Q: The target is a DUF3168 domain-containing protein from Nitratireductor, possibly just one domain of it: MLAAAFELQKAVFGTLAADTGLTGALGGEKLYDLAPARTAYPYVTFGPTSTHDWSTDTEQGSEHFFTINVWANGKGRREALQLMDRIDQALMTSPFSVAGHQLVNLRREGSEIHFDEDLIAYHGLIRFRAVIEPV
The starting design is a 92-residue minibinder: GLEEARVANRVQVNVPDGTELDVDLELTDLKGNTVKAKAKASKVKKGKVRLTADVDKSKISAPFRVKADIKSADDGKPVPSEPPDINIYNVN
How does it sit?

A: Structures and outcomes here are computed, not measured, so any binding effect is a prediction. The binder's Arg10, Lys48 and Arg50 meet the target around Trp54 and Glu133, while its Lys43 and Lys45 rest against target Asp57. Binder Asn9 hydrogen-bonds to target Asn105, Leu30 and Pro63 touch target Thr93, and Pro83 touches target Arg107.

Q: What does the mutation I88V do?

A: It ranks about level with the start, which remains the incumbent. In binder strand 6, Ile88 only grazes target Asn105. The smaller valine touches target Met92 and pairs its backbone with Leu106, without evident benefit.

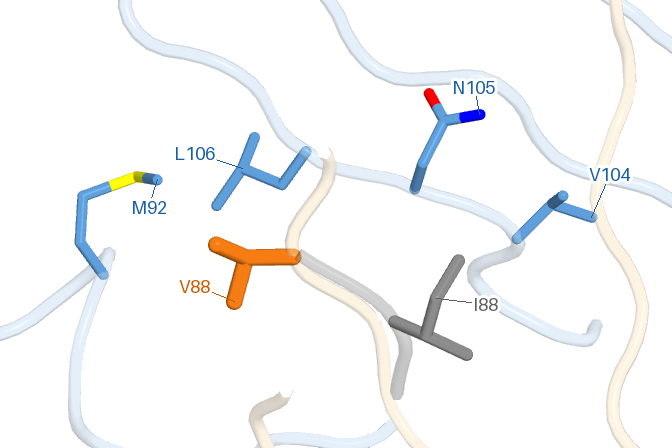
I88V beside target Met92, Val104, Asn105 and Leu106, with the old side chain gray, the new one orange and the target blue. Each close-up shows one of several predicted models, with close polar atoms joined by dashes; a bond that most other predictions lack is treated as absent in the text.

Q: And K48M?

A: That ranks far lower. Lys48, in binder strand 4, hydrogen-bonds to the backbone of target Asp53 and lies against Trp54. Methionine has similar length but no charged tip to donate that bond, which may be why no reliable pose emerges.

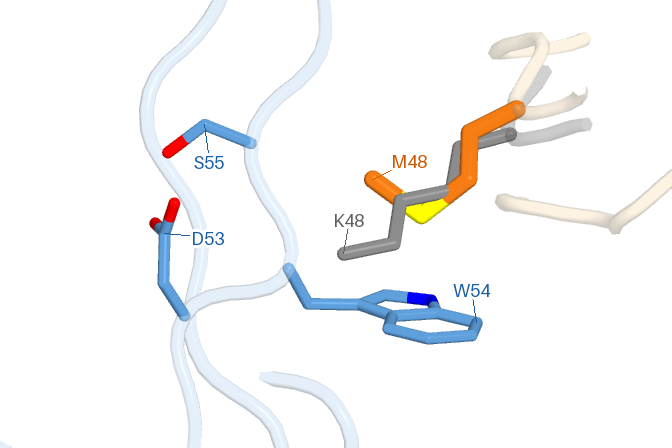
K48M near target Asp53, Trp54 and Ser55.

Q: How does A8L fare?

A: Its rank is essentially unchanged. Ala8, in binder strand 1, skims target Val104 and Glu133. Leucine makes fuller contact with both, and binder Arg10 reaches Val104 too, but the added packing earns nothing.

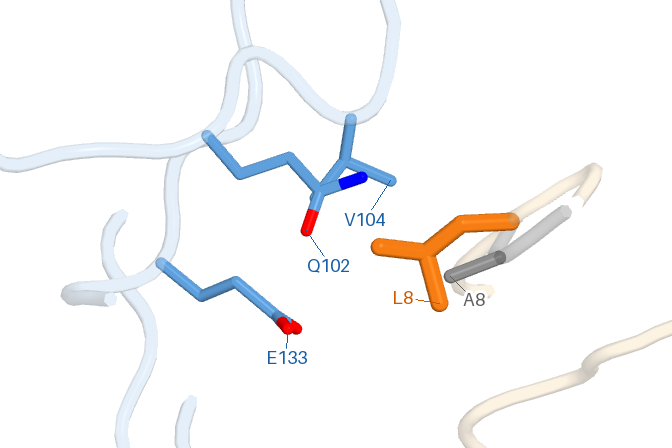
A8L with target Gln102, Val104 and Glu133.

Q: What about A8T?

A: It ranks higher and becomes the incumbent. Threonine itself only brushes target Gln102, Val104 and Glu133. The gains lie elsewhere: binder Tyr89 meets target Phe96, and both Tyr89 and Asn90 hydrogen-bond to Val104's backbone. Threonine favors strands, so the benefit may be indirect.

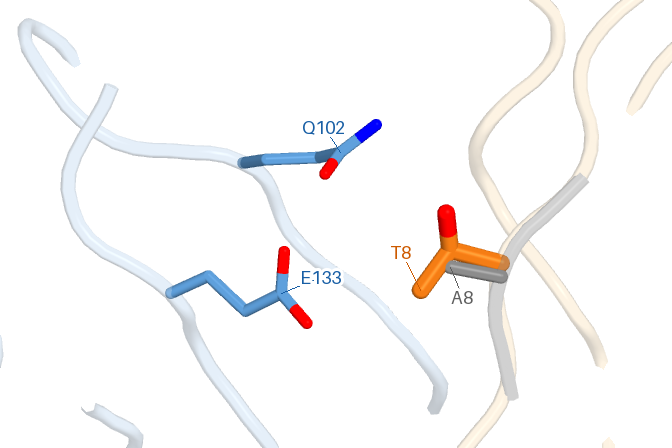
A8T beside target Gln102 and Glu133.

Q: With Thr8 in place, what does I88Q do?

A: The design ranks lower. Either side chain merely grazes target Val104 and Asn105, but the binder's Asn87 and Tyr89 lose hydrogen bonds to the backbones of target Met92 and Leu91 respectively. Isoleucine and valine, both branched and hydrophobic, may steady this strand better than glutamine.

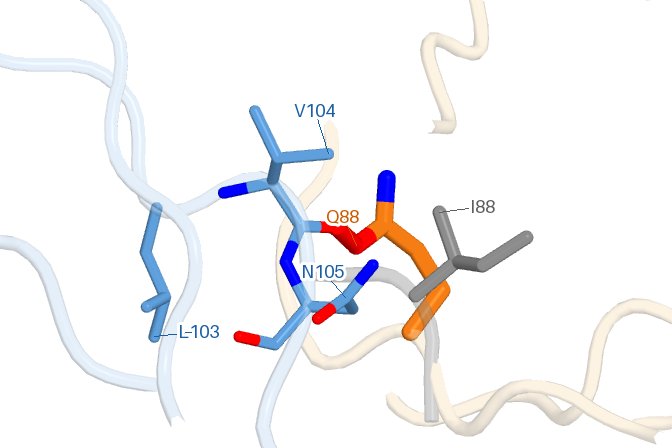
I88Q near target Leu103, Val104 and Asn105.

Q: And L30K?

A: This also ranks lower. Leu30, in a binder loop, rests on target Thr93, which lysine scarcely reaches. Binder Asn90 gains contact with target Pro95, but binder residues 85 to 87 lose contacts with target Arg107, Asn105 and Met92. A hydrophobic side chain may help seat that region.

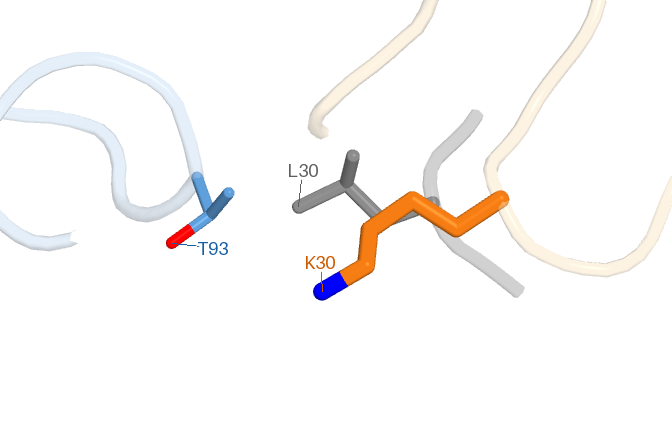
L30K beside target Thr93.

Q: What happens with N9M?

A: It ranks far lower. Binder Asn9, in strand 1, hydrogen-bonds to target Asn105, whereas methionine only skims it and Val104. Its neighbors gain contacts, but binder Lys43 and Arg50 leave target Asp57 and Thr56. The amide pairing plausibly keeps the binder aligned.

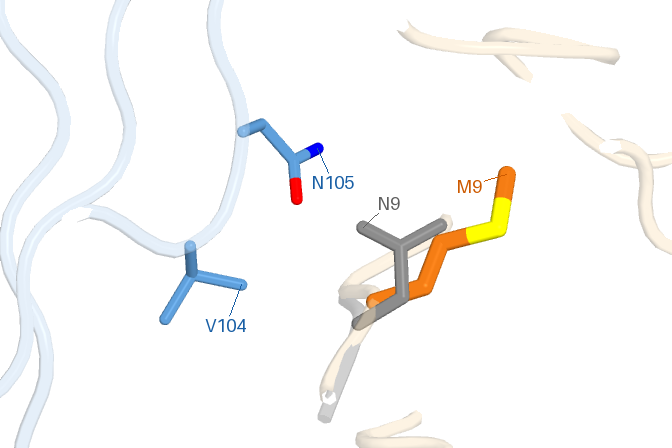
N9M with target Val104 and Asn105.

Q: What about K48N and N87P together?

A: The pair ranks far lower, with no dependable pose. Asparagine is shorter than binder Lys48 and may not reach target Asp53. Binder Asn87, in strand 6, bonds to the backbones of target Met92 and Leu106, and proline has no NH to donate. Either mutation could be responsible.

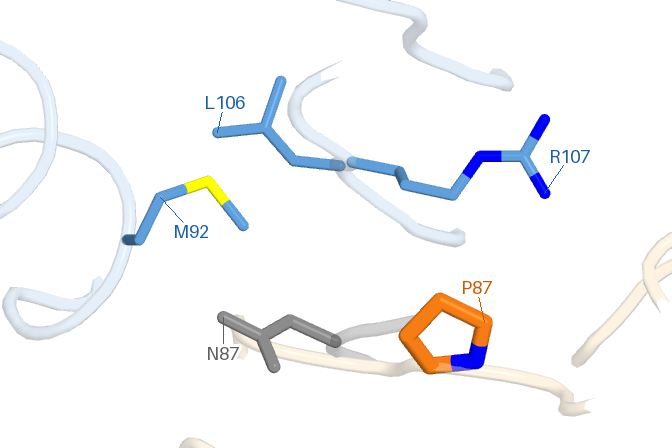
N87P near target Met92, Leu106 and Arg107.

Q: How does R10K do?

A: It ranks higher and takes over as incumbent. Binder Arg10, in strand 1, bonds to the backbones of target Trp54 and Gln60, lies against Trp54 and Val131, and forms a salt bridge with Glu133. Lysine keeps all this, adds bonds to the Glu59 backbone and Asn105, and touches Thr56 and Val104. Binder Gln12 also reaches Trp54, though Tyr89 loses its Val104 bond. Lysine's compact tip probably fits better among the target's backbone carbonyls.

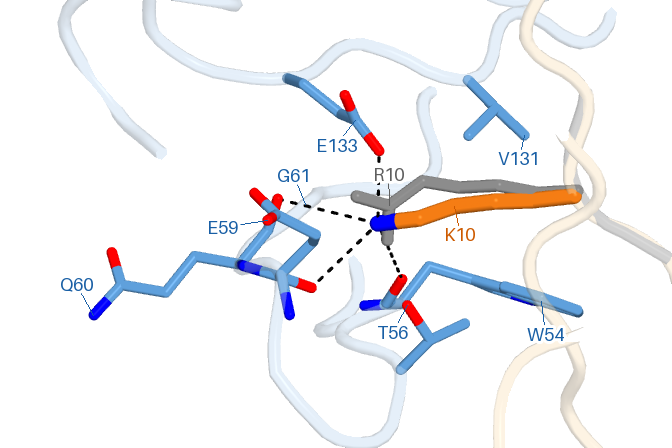
R10K among target Trp54, Thr56, Glu59, Gln60, Gly61, Val131 and Glu133.

Q: With Thr8 and Lys10 carried forward, what does K43E do?

A: The ranking holds steady. Both side chains touch target Asp57 from a binder loop. Glutamate brings like charges together, but perhaps water screens the repulsion.

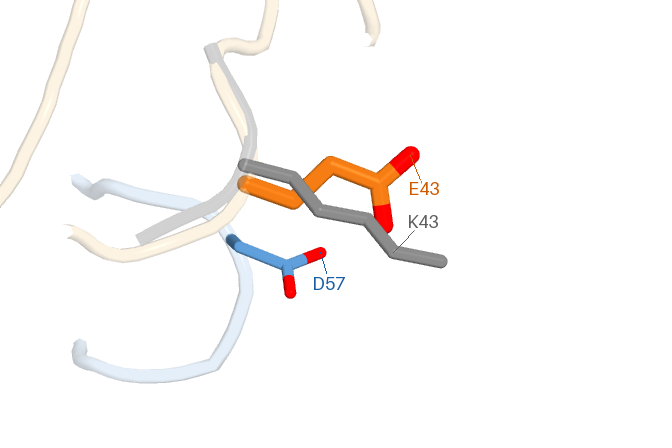
K43E beside target Asp57.

Q: And K48P?

A: It ranks far lower. Proline touches target Trp54 and Ser55 but loses the bond to Asp53, and may distort the binder's strand. Binder Lys10 and Arg50 both leave target Thr56, and a new salt bridge from binder Lys45 to Asp57 does not compensate.

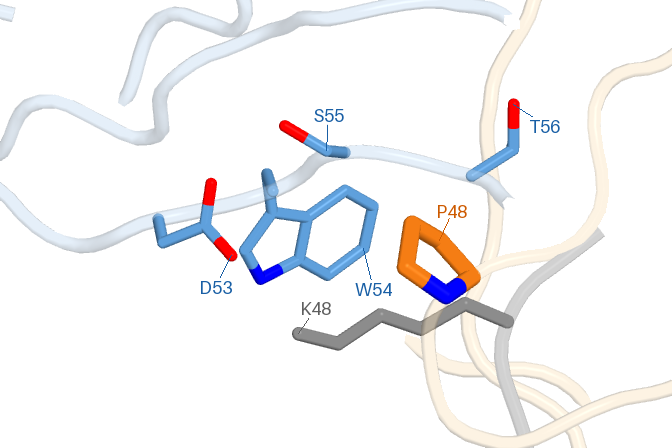
K48P with target Asp53, Trp54, Ser55 and Thr56.

Q: What comes of R50W?

A: This ranks far lower too, yielding no trustworthy pose. Arg50, in binder strand 4, lies against target Thr56 and Glu59 and forms a salt bridge with Glu133. A bulky, neutral ring likely suits that acidic patch poorly.

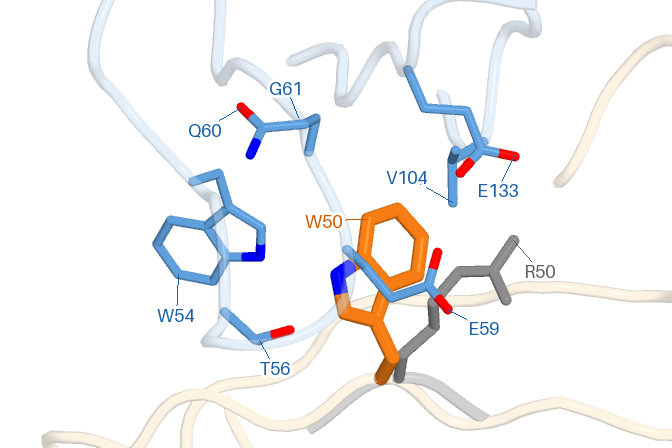
R50W near target Trp54, Thr56, Glu59, Gln60, Val104 and Glu133.

Q: How about Y89W?

A: It ranks alongside the incumbent. Tyr89, in a binder loop, bonds to the backbones of target Leu91 and Met92 and touches Ser94, Pro95, Leu103 and Leu106. Tryptophan holds no lasting contact, and binder residues 85 to 87 shed some as well. The contacts do not explain the tie.

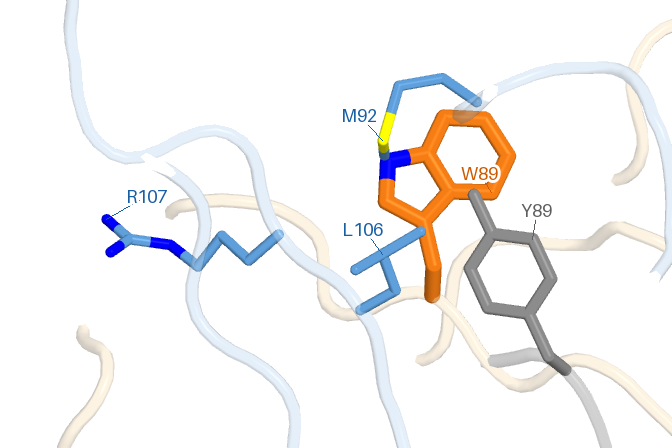
Y89W near target Met92, Leu106 and Arg107, with the old binder laid onto the new pose.

Q: What do I86S and Y89Q do together?

A: They rank far higher, giving a new incumbent. In binder strand 6, Ser86 touches target Asn105 as isoleucine does. Gln89 keeps the bond to target Leu91, trades Met92's for one to Ser94's backbone, pairs backbones with Phe96, and nestles against Phe96, Leu103 and Leu106. Binder Thr8 gains a hydrogen bond to target Gln102, and Asp85 a salt bridge to Arg107. A slim amide may suit these backbone groups better than a ring, but neither mutation is tried alone, so the credit is shared.

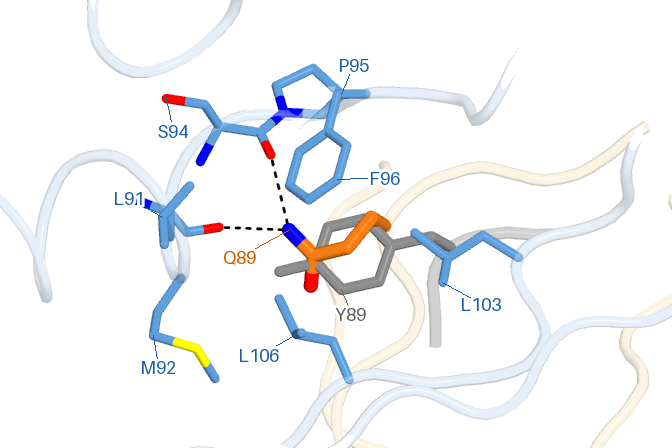
Y89Q among target Leu91, Met92, Ser94, Pro95, Phe96, Leu103 and Leu106.

Q: On that design, what does K45I do?

A: The rank hardly moves. Isoleucine touches target Asp57 just as lysine does, suggesting that this binder loop position needs no charge.

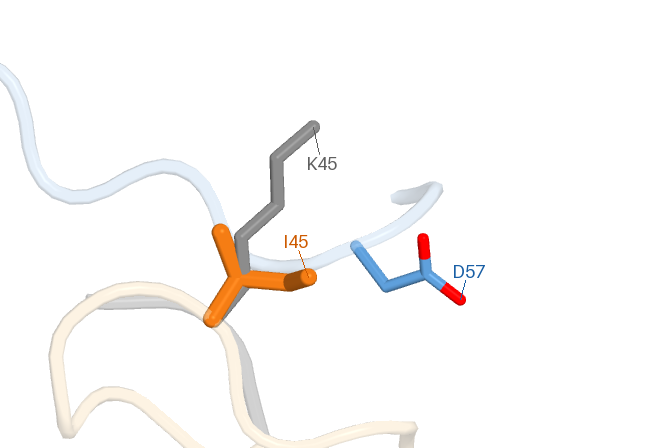
K45I beside target Asp57.

Q: And K48R?

A: It ranks on a par with the incumbent, which stays. Arginine preserves the bond to target Asp53's backbone and the Trp54 contact, and adds a salt bridge to Asp53. Methionine, proline and asparagine, the last in a pair, all fare poorly here, so a long, positive hydrogen-bond donor seems to be what counts.

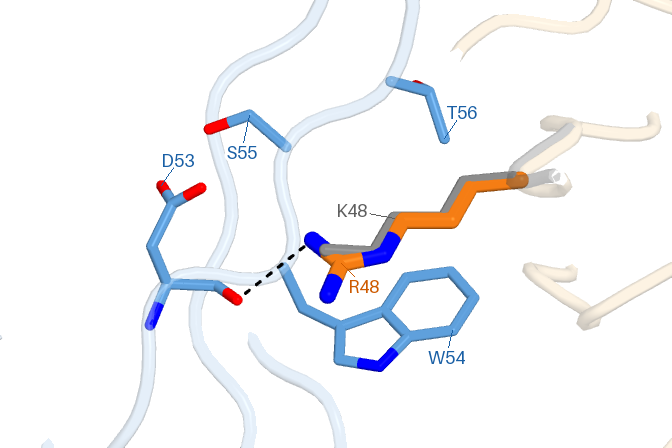
K48R with target Asp53, Trp54, Ser55 and Thr56.

Q: What about K43R?

A: There is no real change in rank. Arginine rests against target Asp57 like lysine and glutamate, so this binder position appears indifferent to charge.

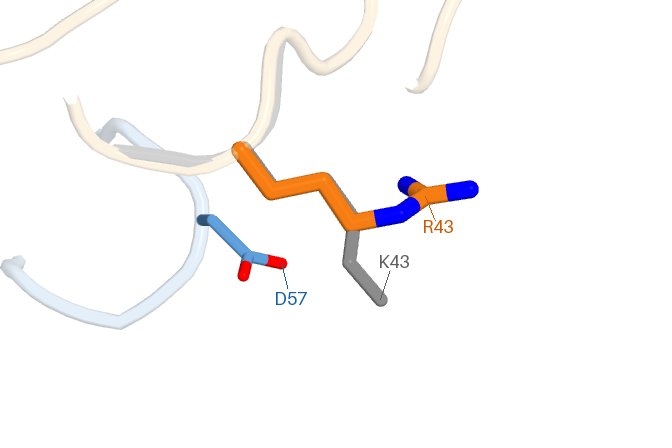
K43R beside target Asp57.

Q: How do K10L and D85T fare together?

A: They rank far lower. Binder Leu10 still touches target Trp54, Val104 and Val131, but loses lysine's backbone bonds and the Glu133 salt bridge. In a binder loop, Thr85 gives up aspartate's hold on target Arg107, although binder Glu82 forms a bridge there instead. Both losses could matter, and this trial cannot separate them.

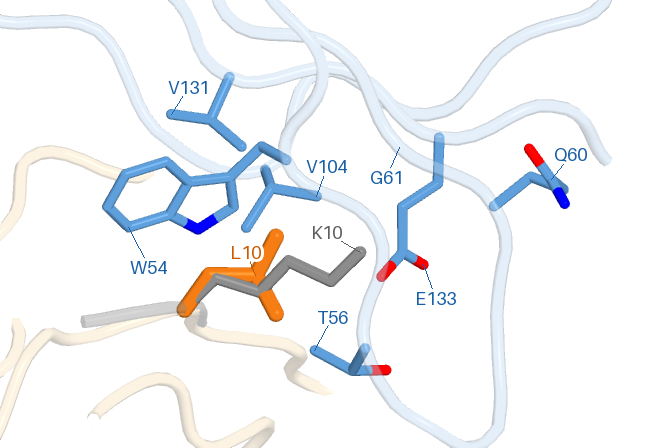
K10L among target Trp54, Thr56, Gln60, Gly61, Val104, Val131 and Glu133.

Q: Which design is best overall?

A: The one carrying A8T, R10K, I86S and Y89Q, which ranks far higher than the start and has a confidently predicted interface: GLEEARVTNKVQVNVPDGTELDVDLELTDLKGNTVKAKAKASKVKKGKVRLTADVDKSKISAPFRVKADIKSADDGKPVPSEPPDSNIQNVN

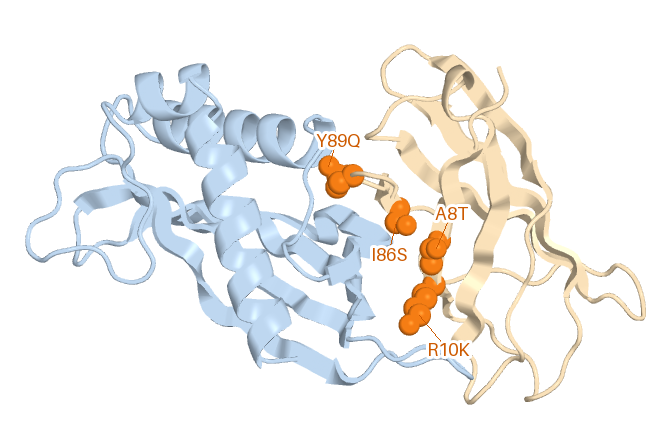
The whole final complex, with the target pale blue, the binder pale orange and side chains that differ from the start as orange spheres.

Q: What does this target want from a binder?

A: The predictions favor long, positive side chains around target Asp53, Trp54 and Glu133: lysine at binder position 10, lysine or arginine at 48, and arginine at 50. They also favor Asn9 facing target Asn105, Leu30 on target Thr93, threonine at 8 and a branched hydrophobic residue at 88. Along the target's Leu91 to Phe96 and Leu103 to Arg107, the best design uses binder Asp85, Ser86, Asn87 and Gln89, though these are supported only by paired mutations.

Binder positions 43 and 45 tolerate the changes tried. The predictions argue against removing the charge at 48 or 50, and probably at 10, against replacing Asn9 with a hydrophobic residue, and against proline in the contacting strands.